Student: The target is a bacterial family 4 glycosyl hydrolase (alpha-galactosidases/6-phospho-beta-glucosidases), possibly just one domain.

Target sequence: MNKITFMGAGSTVFVRNVLGDCMCTQSLRDWEFALYDIDPVRLQESFEIISAMNRTKGGHGKVTAYLGVENRKEALRGGPIRNQRHPSGPL

Starting antibody Fv: VH: EVQLVESGGGLVQPGGSLRLSCAASGFTFDIYEMHWVRKAPGKGLEWVARIDPSDGDTRYADSVKGRFTISADTSKNTAYLQMNSLRAEDTAVYYCSRSNPVTNGALDYWGQGTLVTVSS VL: DIQMTQSPSSLSASVGDRVTITCRASQDVRDYLAWYQEKPGKAPKLLIYSADLLQSGVPSRFSGSRSGTDFTLTISSLQPEDFATYYCQQSRSDPFTFGQGTKVEIK

Structure prediction before any mutation:
Amino acid sequence: MNKITFMGAGSTVFVRNVLGDCMCTQSLRDWEFALYDIDPVRLQESFEIISAMNRTKGGHGKVTAYLGVENRKEALRGGPIRNQRHPSGPL
Amino acid sequence: EVQLVESGGGLVQPGGSLRLSCAASGFTFDIYEMHWVRKAPGKGLEWVARIDPSDGDTRYADSVKGRFTISADTSKNTAYLQMNSLRAEDTAVYYCSRSNPVTNGALDYWGQGTLVTVSS
Amino acid sequence: DIQMTQSPSSLSASVGDRVTITCRASQDVRDYLAWYQEKPGKAPKLLIYSADLLQSGVPSRFSGSRSGTDFTLTISSLQPEDFATYYCQQSRSDPFTFGQGTKVEIK
């Protein structure tokens, strides 16, 4: 299964926008959408929101979550990385 | 509020079968793993089985592998434990519980338990 | 299988005491370690997850710590409602084994 990992996924606005686009795109919608953060409360909120969005868009993907510094390597394994902390860029 | 309610426990003879149910409410069922954990009289907690309802992946303790089957029905928000070829050592209170990846697999909610007694 | 060895198996303590329970994993489990409280006739209750994170609604007198494969649950000032049996559990590798339990009794 193809995978994309979002680092800093507890801040959900950027992650929702990018993942919403992925879930509407046929070549990406059946990927694993991995969420990584060190803040358990924010990660839980994102996990539920993104999982609900995946279900609303047809449930084609799999949403996973990784908490804590020791799980960073496993979170990154297997695919492209998106870092939600990046400054507001042009895109 | 999150609720898990077990049912289906009872008295059964060795070699018999029993099916336990775990009715879930108050949360999105298919995004969390469901577990069965048992506590035999005078013993500690023992993990029995888990299922990921999203893809049907299952895992079992060696002590029950081949005899017990965990399953889930996402349309009913219910997990099941089919127990076959029951033995005296399977006598325990059986709990269902929920975990999620955000807690690194910790069992954050538990049902009240249902008693299974395997006796001649 | 990963064995989880708790110590002590039981202890007696007074209200207000600092209580420490330890749990040792036979292999590395990272921070995939949880602590539960069990009282007679009730389901277990999650106290600590990811080795040192406090579950919502659990009093702050409970804390967890880790040194390698050694894990500790601490109750900083024991309260009457804390007399119970405590279990650790690893969730790094199947089967998700529990420790043997530690019974905390009134002195």

Where is the site?

Tutor: It covers a helical face from Pro40 to Arg55, a strand from Ala65 to Leu67, and nearby Glu70, Asn71 and Glu74. Each chain is numbered sequentially; antibody residues carry VH or VL, and unlabelled residues are the target's. All structures and outcomes here are computed, not measured.

Student: Does VL p.Asp31Asn/p.Asp94Leu gain or lose affinity?

Tutor: It gains predicted affinity, and both mutations stay. VL Asp31 in CDR-L1 puts a negative charge beside Glu70; neutral asparagine packs there instead, plausibly relieving repulsion. VL Arg30 gains a salt bridge to Glu74, while VH Asp55 loses one to Lys62. VL position 94 makes no steady contact either way, but this round cannot divide the credit.

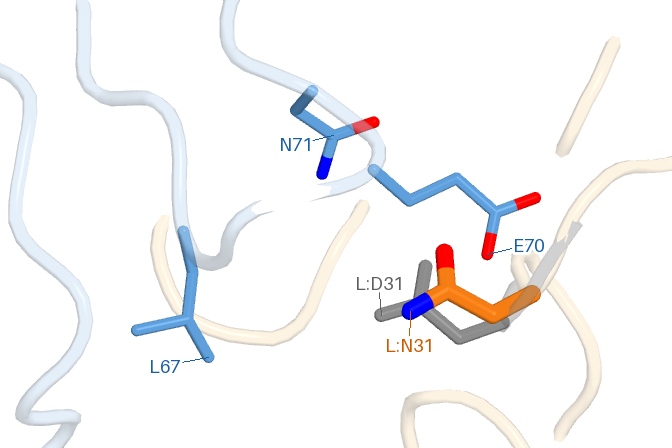
VL p.Asp31Asn near Leu67, Glu70 and Asn71, with the old side chain gray, the new orange and target residues blue. Each close-up shows one of several predicted models, with close polar atoms joined by dashes; the text goes by what most predictions agree on, which may be fewer bonds.

Student: Does VH p.Ile31Phe/p.Asn104Thr make a stronger partner than the best design so far?

Tutor: Yes, a stronger one in the model, so both carry forward. In CDR-H1, VH Ile31 touches Phe47, Glu48 and Ser51; phenylalanine lies against Ser51 and Ala52, small residues that may leave room for a ring. In CDR-H3, VH Thr104 gives up a hydrogen bond to Asn71, and VL Asn31 forms one. Neither mutation is isolated here.

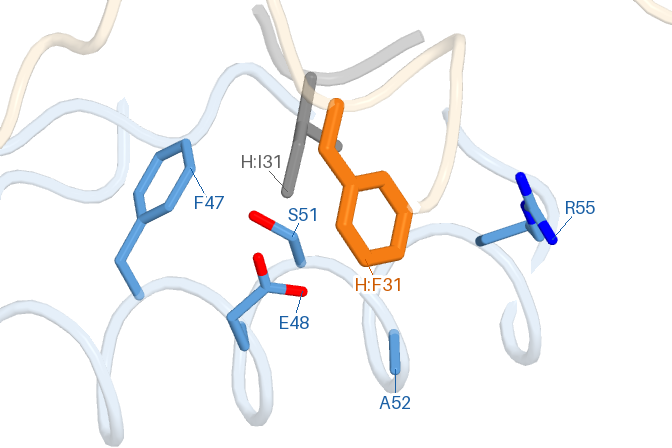
VH p.Ile31Phe with Phe47, Glu48, Ser51, Ala52 and Arg55.

Student: How should VH p.Tyr32Phe/VL p.Arg30Lys rank against the best design so far?

Tutor: Below it in predicted binding, so both are dropped. Without its hydroxyl, VH position 32 loses hydrogen bonds to Gln44 and Glu48 and only grazes them. VL Lys30 keeps the Glu74 salt bridge but lacks arginine's hydrogen bond to Asn71. Either loss could contribute.

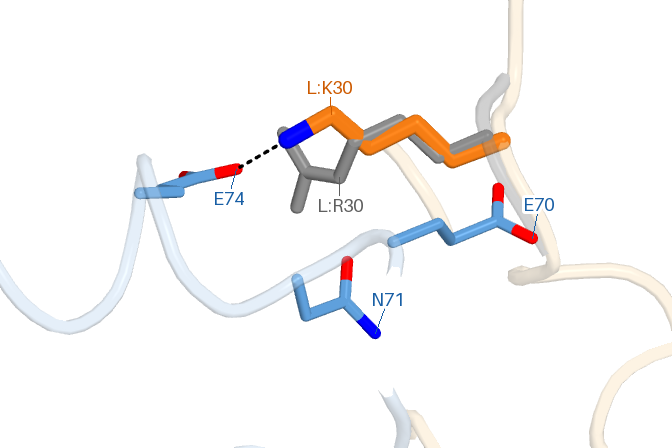
VL p.Arg30Lys with Glu70, Asn71 and Glu74.

Student: Predict the consequence of VH p.Asp52Asn/p.Thr103Leu for target engagement.

Tutor: Probably stronger engagement, and both are kept. VH Asn52 in CDR-H2 forfeits aspartate's salt bridge to Lys62, while VH position 103 in CDR-H3 has no lasting contact before or after. The contacts don't explain this gain.

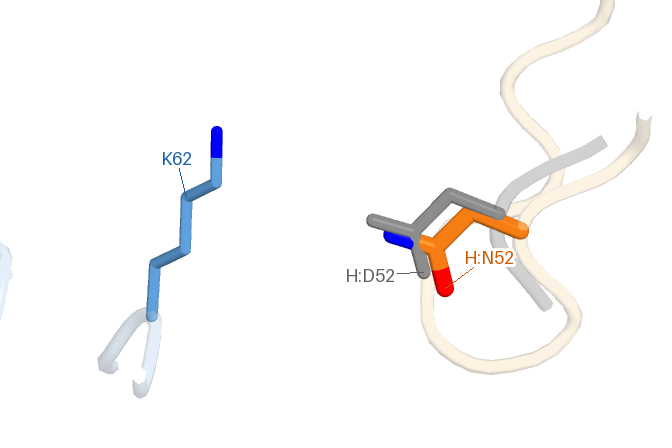
VH p.Asp52Asn with Lys62.

Student: Would VH p.Phe31Gln/p.Tyr32Arg leave binding unaffected?

Tutor: No, predicted binding drops, and the pair is set aside. VH Gln31 touches Ser51 but loses Ala52. VH Arg32 forms a salt bridge with Glu48, but gives up tyrosine's Gln44 hydrogen bond and Phe47 packing. One charge pair apparently cannot replace two aromatic side chains.

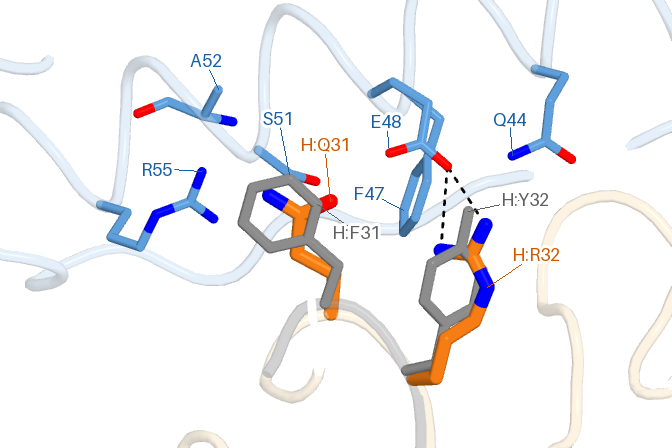
VH p.Phe31Gln/p.Tyr32Arg with Gln44, Phe47, Glu48, Ser51, Ala52 and Arg55.

Student: Would VH p.Phe31Leu compromise the antibody's hold?

Tutor: Yes, the predicted hold is far weaker, so phenylalanine stays. Leucine trades Ala52 for Phe47 and Glu48 while keeping Ser51, much like the original isoleucine. This single mutation suggests that hydrophobicity is insufficient, and that the ring's shape or reach matters.

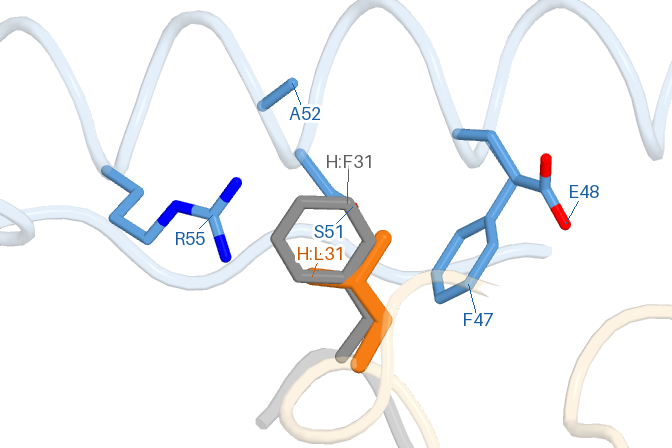
VH p.Phe31Leu with Phe47, Glu48, Ser51, Ala52 and Arg55.

Student: Does VH p.Val102Trp gain or lose affinity?

Tutor: Neither; predicted affinity is about the same, and valine stays. Both side chains pack against Leu43, Gln44 and Phe47 from CDR-H3. With tryptophan, VH Tyr32 loses its contacts, while VL Asn31 gains a hydrogen bond to the Leu67 backbone and VL Arg30 touches Glu70. Gains and losses may cancel.

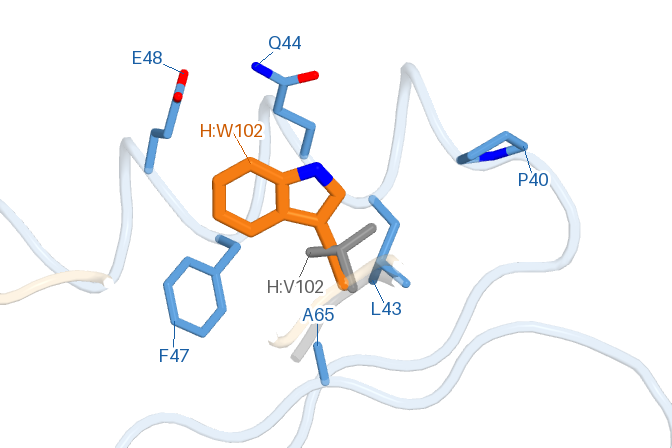
VH p.Val102Trp with Pro40, Leu43, Gln44, Phe47, Glu48 and Ala65.

Student: Does VH p.Gly105Asn give the target a stronger partner?

Tutor: Yes, a stronger predicted partner, and it becomes the best design so far. Neither residue touches the target steadily. Elsewhere, VL Asn31 gains the Leu67 backbone hydrogen bond and VL Arg30 loses its Glu74 salt bridge. Replacing flexible glycine might steady CDR-H3, though that is only an inference.

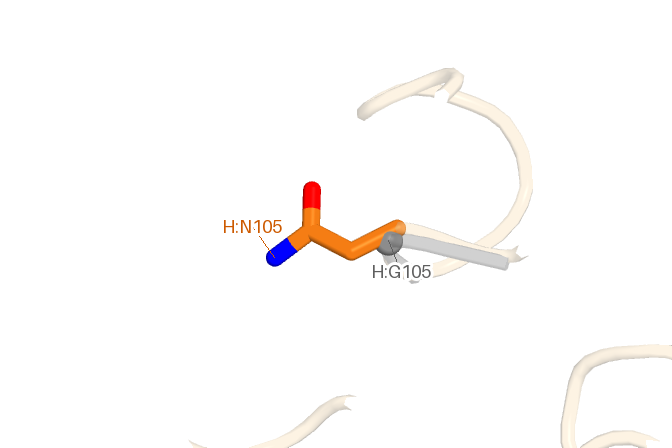
VH p.Gly105Asn, with no target residue close enough to draw.

Student: Where does VH p.Val102Ile rank?

Tutor: Far below the best design so far in predicted binding, so it is discarded. Isoleucine keeps valine's contacts and adds Pro40; VL Asn31 loses its Leu67 bond, and VL Arg30 regains its Glu74 bridge. That hardly explains so large a drop, and since tryptophan is tolerated, size alone cannot either.

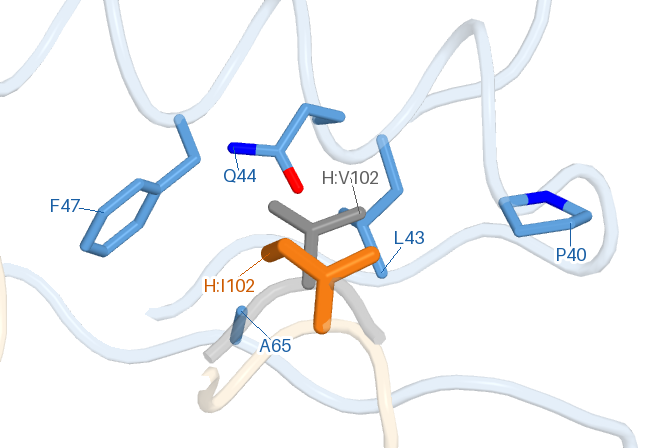
VH p.Val102Ile with Pro40, Leu43, Gln44, Phe47 and Ala65.

Student: What should VH p.Asp30Glu/VL p.Tyr49Phe do to engagement?

Tutor: Probably little, and neither is adopted. VH Glu30 in CDR-H1 preserves aspartate's salt bridge to Arg55 and adds packing against it. In the framework, VL Phe49 rests on Pro40 and Leu67 just as tyrosine does, suggesting that these nonpolar neighbours have no need of the hydroxyl.

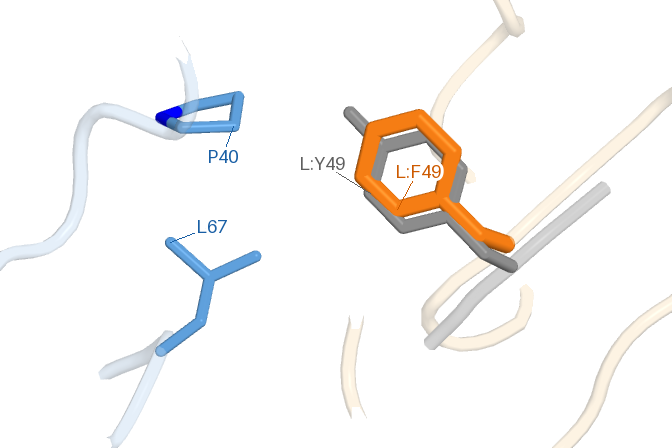
VL p.Tyr49Phe with Pro40 and Leu67.

Student: Would VH p.Asp30Glu alone leave binding unaffected?

Tutor: Yes, predicted binding is essentially unaffected, and aspartate remains. Either acid reaches Arg55, so the extra length seems to offer nothing.

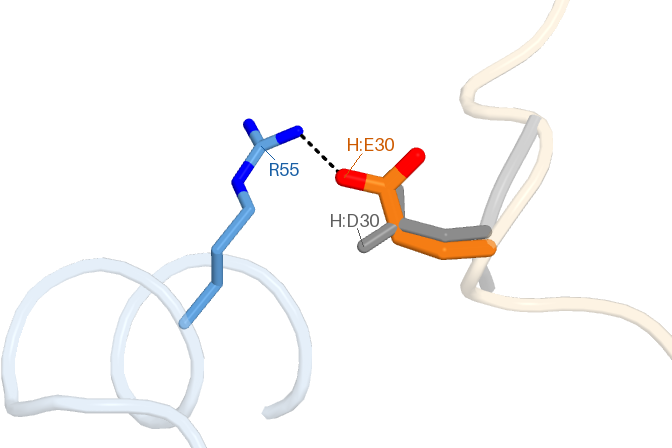
VH p.Asp30Glu with Arg55.

Student: Would VH p.Asp30Glu/p.Glu33Lys compromise the hold?

Tutor: Unlikely; the modelled hold stays about the same, so nothing carries forward. The Arg55 bridge persists, and VH position 33 has no steady target contact with either charge. VL Asn31 loses its Leu67 bond at no evident cost.

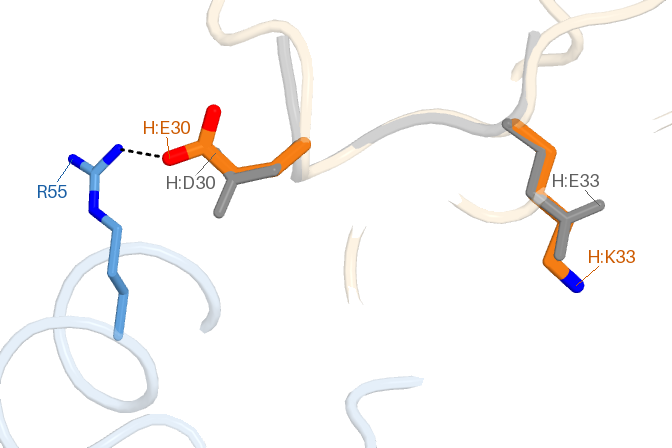
VH p.Asp30Glu/p.Glu33Lys with Arg55.

Student: Does VL p.Asn31Ile gain or lose affinity?

Tutor: It loses predicted affinity, so asparagine stays. VL Asn31 hydrogen-bonds to Asn71 and the Leu67 backbone, and to Glu70 through its own backbone. Isoleucine keeps only packing against Glu70, and VL Tyr49 loses Pro40. Taken with the original aspartate, this suggests a preference for a polar but uncharged side chain.

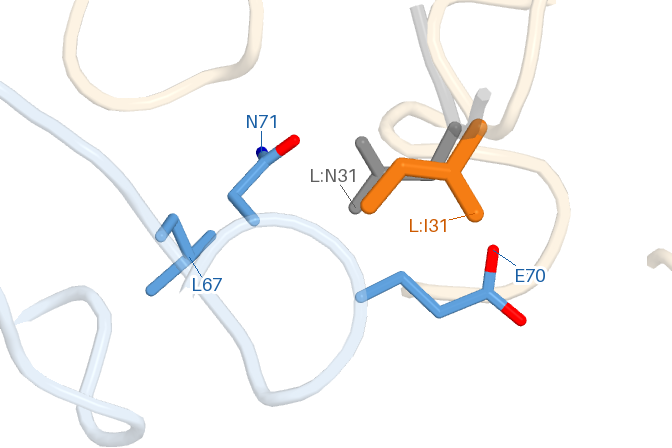
VL p.Asn31Ile with Leu67, Glu70 and Asn71.

Student: Does VH p.Asn52Asp/VL p.Tyr49Phe make a stronger partner?

Tutor: No, an equivalent one by prediction, and neither is kept. VH Asp52 restores the Lys62 salt bridge, while VL Phe49 again retains Pro40 and Leu67. That bridge appears to add little, perhaps because water competes for both charges.

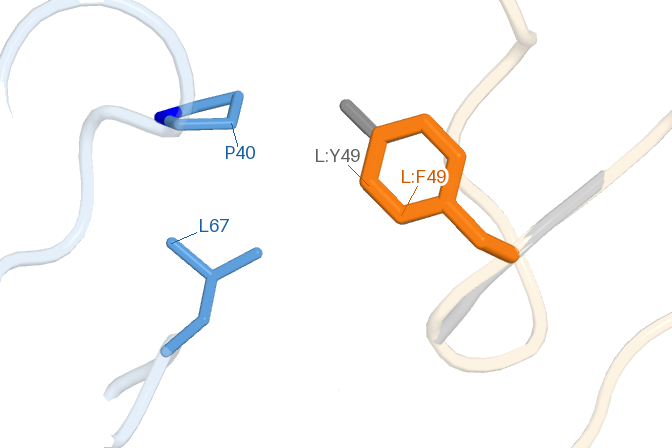
VL p.Tyr49Phe with Pro40 and Leu67.

Student: How does VH p.Phe31Leu rank now, with VH Asn105 present?

Tutor: Far below the best design so far in predicted binding, so it is rejected again. VH Phe31 now spans Ser51, Ala52 and Arg55, whereas leucine reaches only Ser51. The same result in two backgrounds supports a role for the ring.

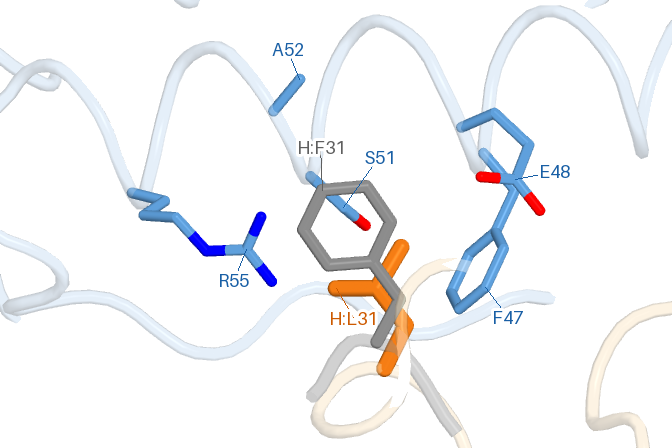
VH p.Phe31Leu with Phe47, Glu48, Ser51, Ala52 and Arg55.

Student: Which design is best overall?

Tutor: The one carrying VH p.Ile31Phe/p.Asp52Asn/p.Thr103Leu/p.Asn104Thr/p.Gly105Asn and VL p.Asp31Asn/p.Asp94Leu. Its predicted binding is far better than the start's, with moderate confidence in the modelled interface.

Final sequence: VH: EVQLVESGGGLVQPGGSLRLSCAASGFTFDFYEMHWVRKAPGKGLEWVARINPSDGDTRYADSVKGRFTISADTSKNTAYLQMNSLRAEDTAVYYCSRSNPVLTNALDYWGQGTLVTVSS VL: DIQMTQSPSSLSASVGDRVTITCRASQDVRNYLAWYQEKPGKAPKLLIYSADLLQSGVPSRFSGSRSGTDFTLTISSLQPEDFATYYCQQSRSLPFTFGQGTKVEIK

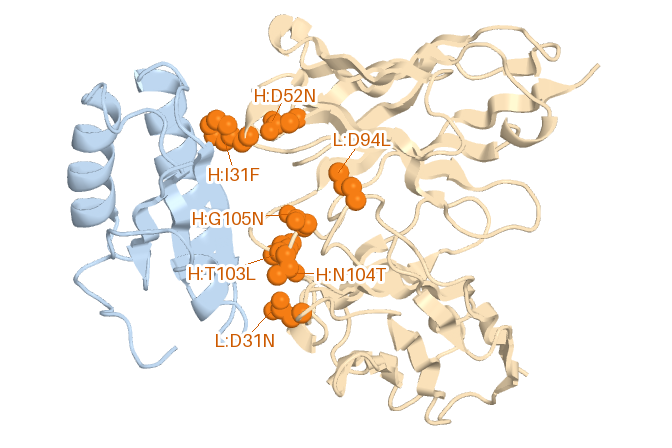
The final complex, with the target pale blue, the antibody pale orange and the changed side chains as orange spheres.

Student: So what does this target want from a binder?

Tutor: Along the helix, the predictions favor phenylalanine at VH 31 over Ser51 and Ala52, and valine at VH 102 against Leu43, Gln44 and Phe47. They retain VH Tyr32 bonding to Gln44 and Glu48, supported by VH Asn100 at Gln44 and VH Pro101 at Phe47. Either acid at VH 30 suits Arg55.

Around Glu70 and Asn71, they favor a neutral amide at VL 31, flanked by VL Arg30 at Asn71 and VL Arg66 bridging to Glu70. Either tyrosine or phenylalanine at VL 49 covers Pro40 and Leu67. Asparagine at VH 105 helps without steady contact, while a bridge to Lys62 looks optional.

The predictions argue against leucine at VH 31, isoleucine at VH 102 or VL 31, and probably an acidic side chain beside Glu70.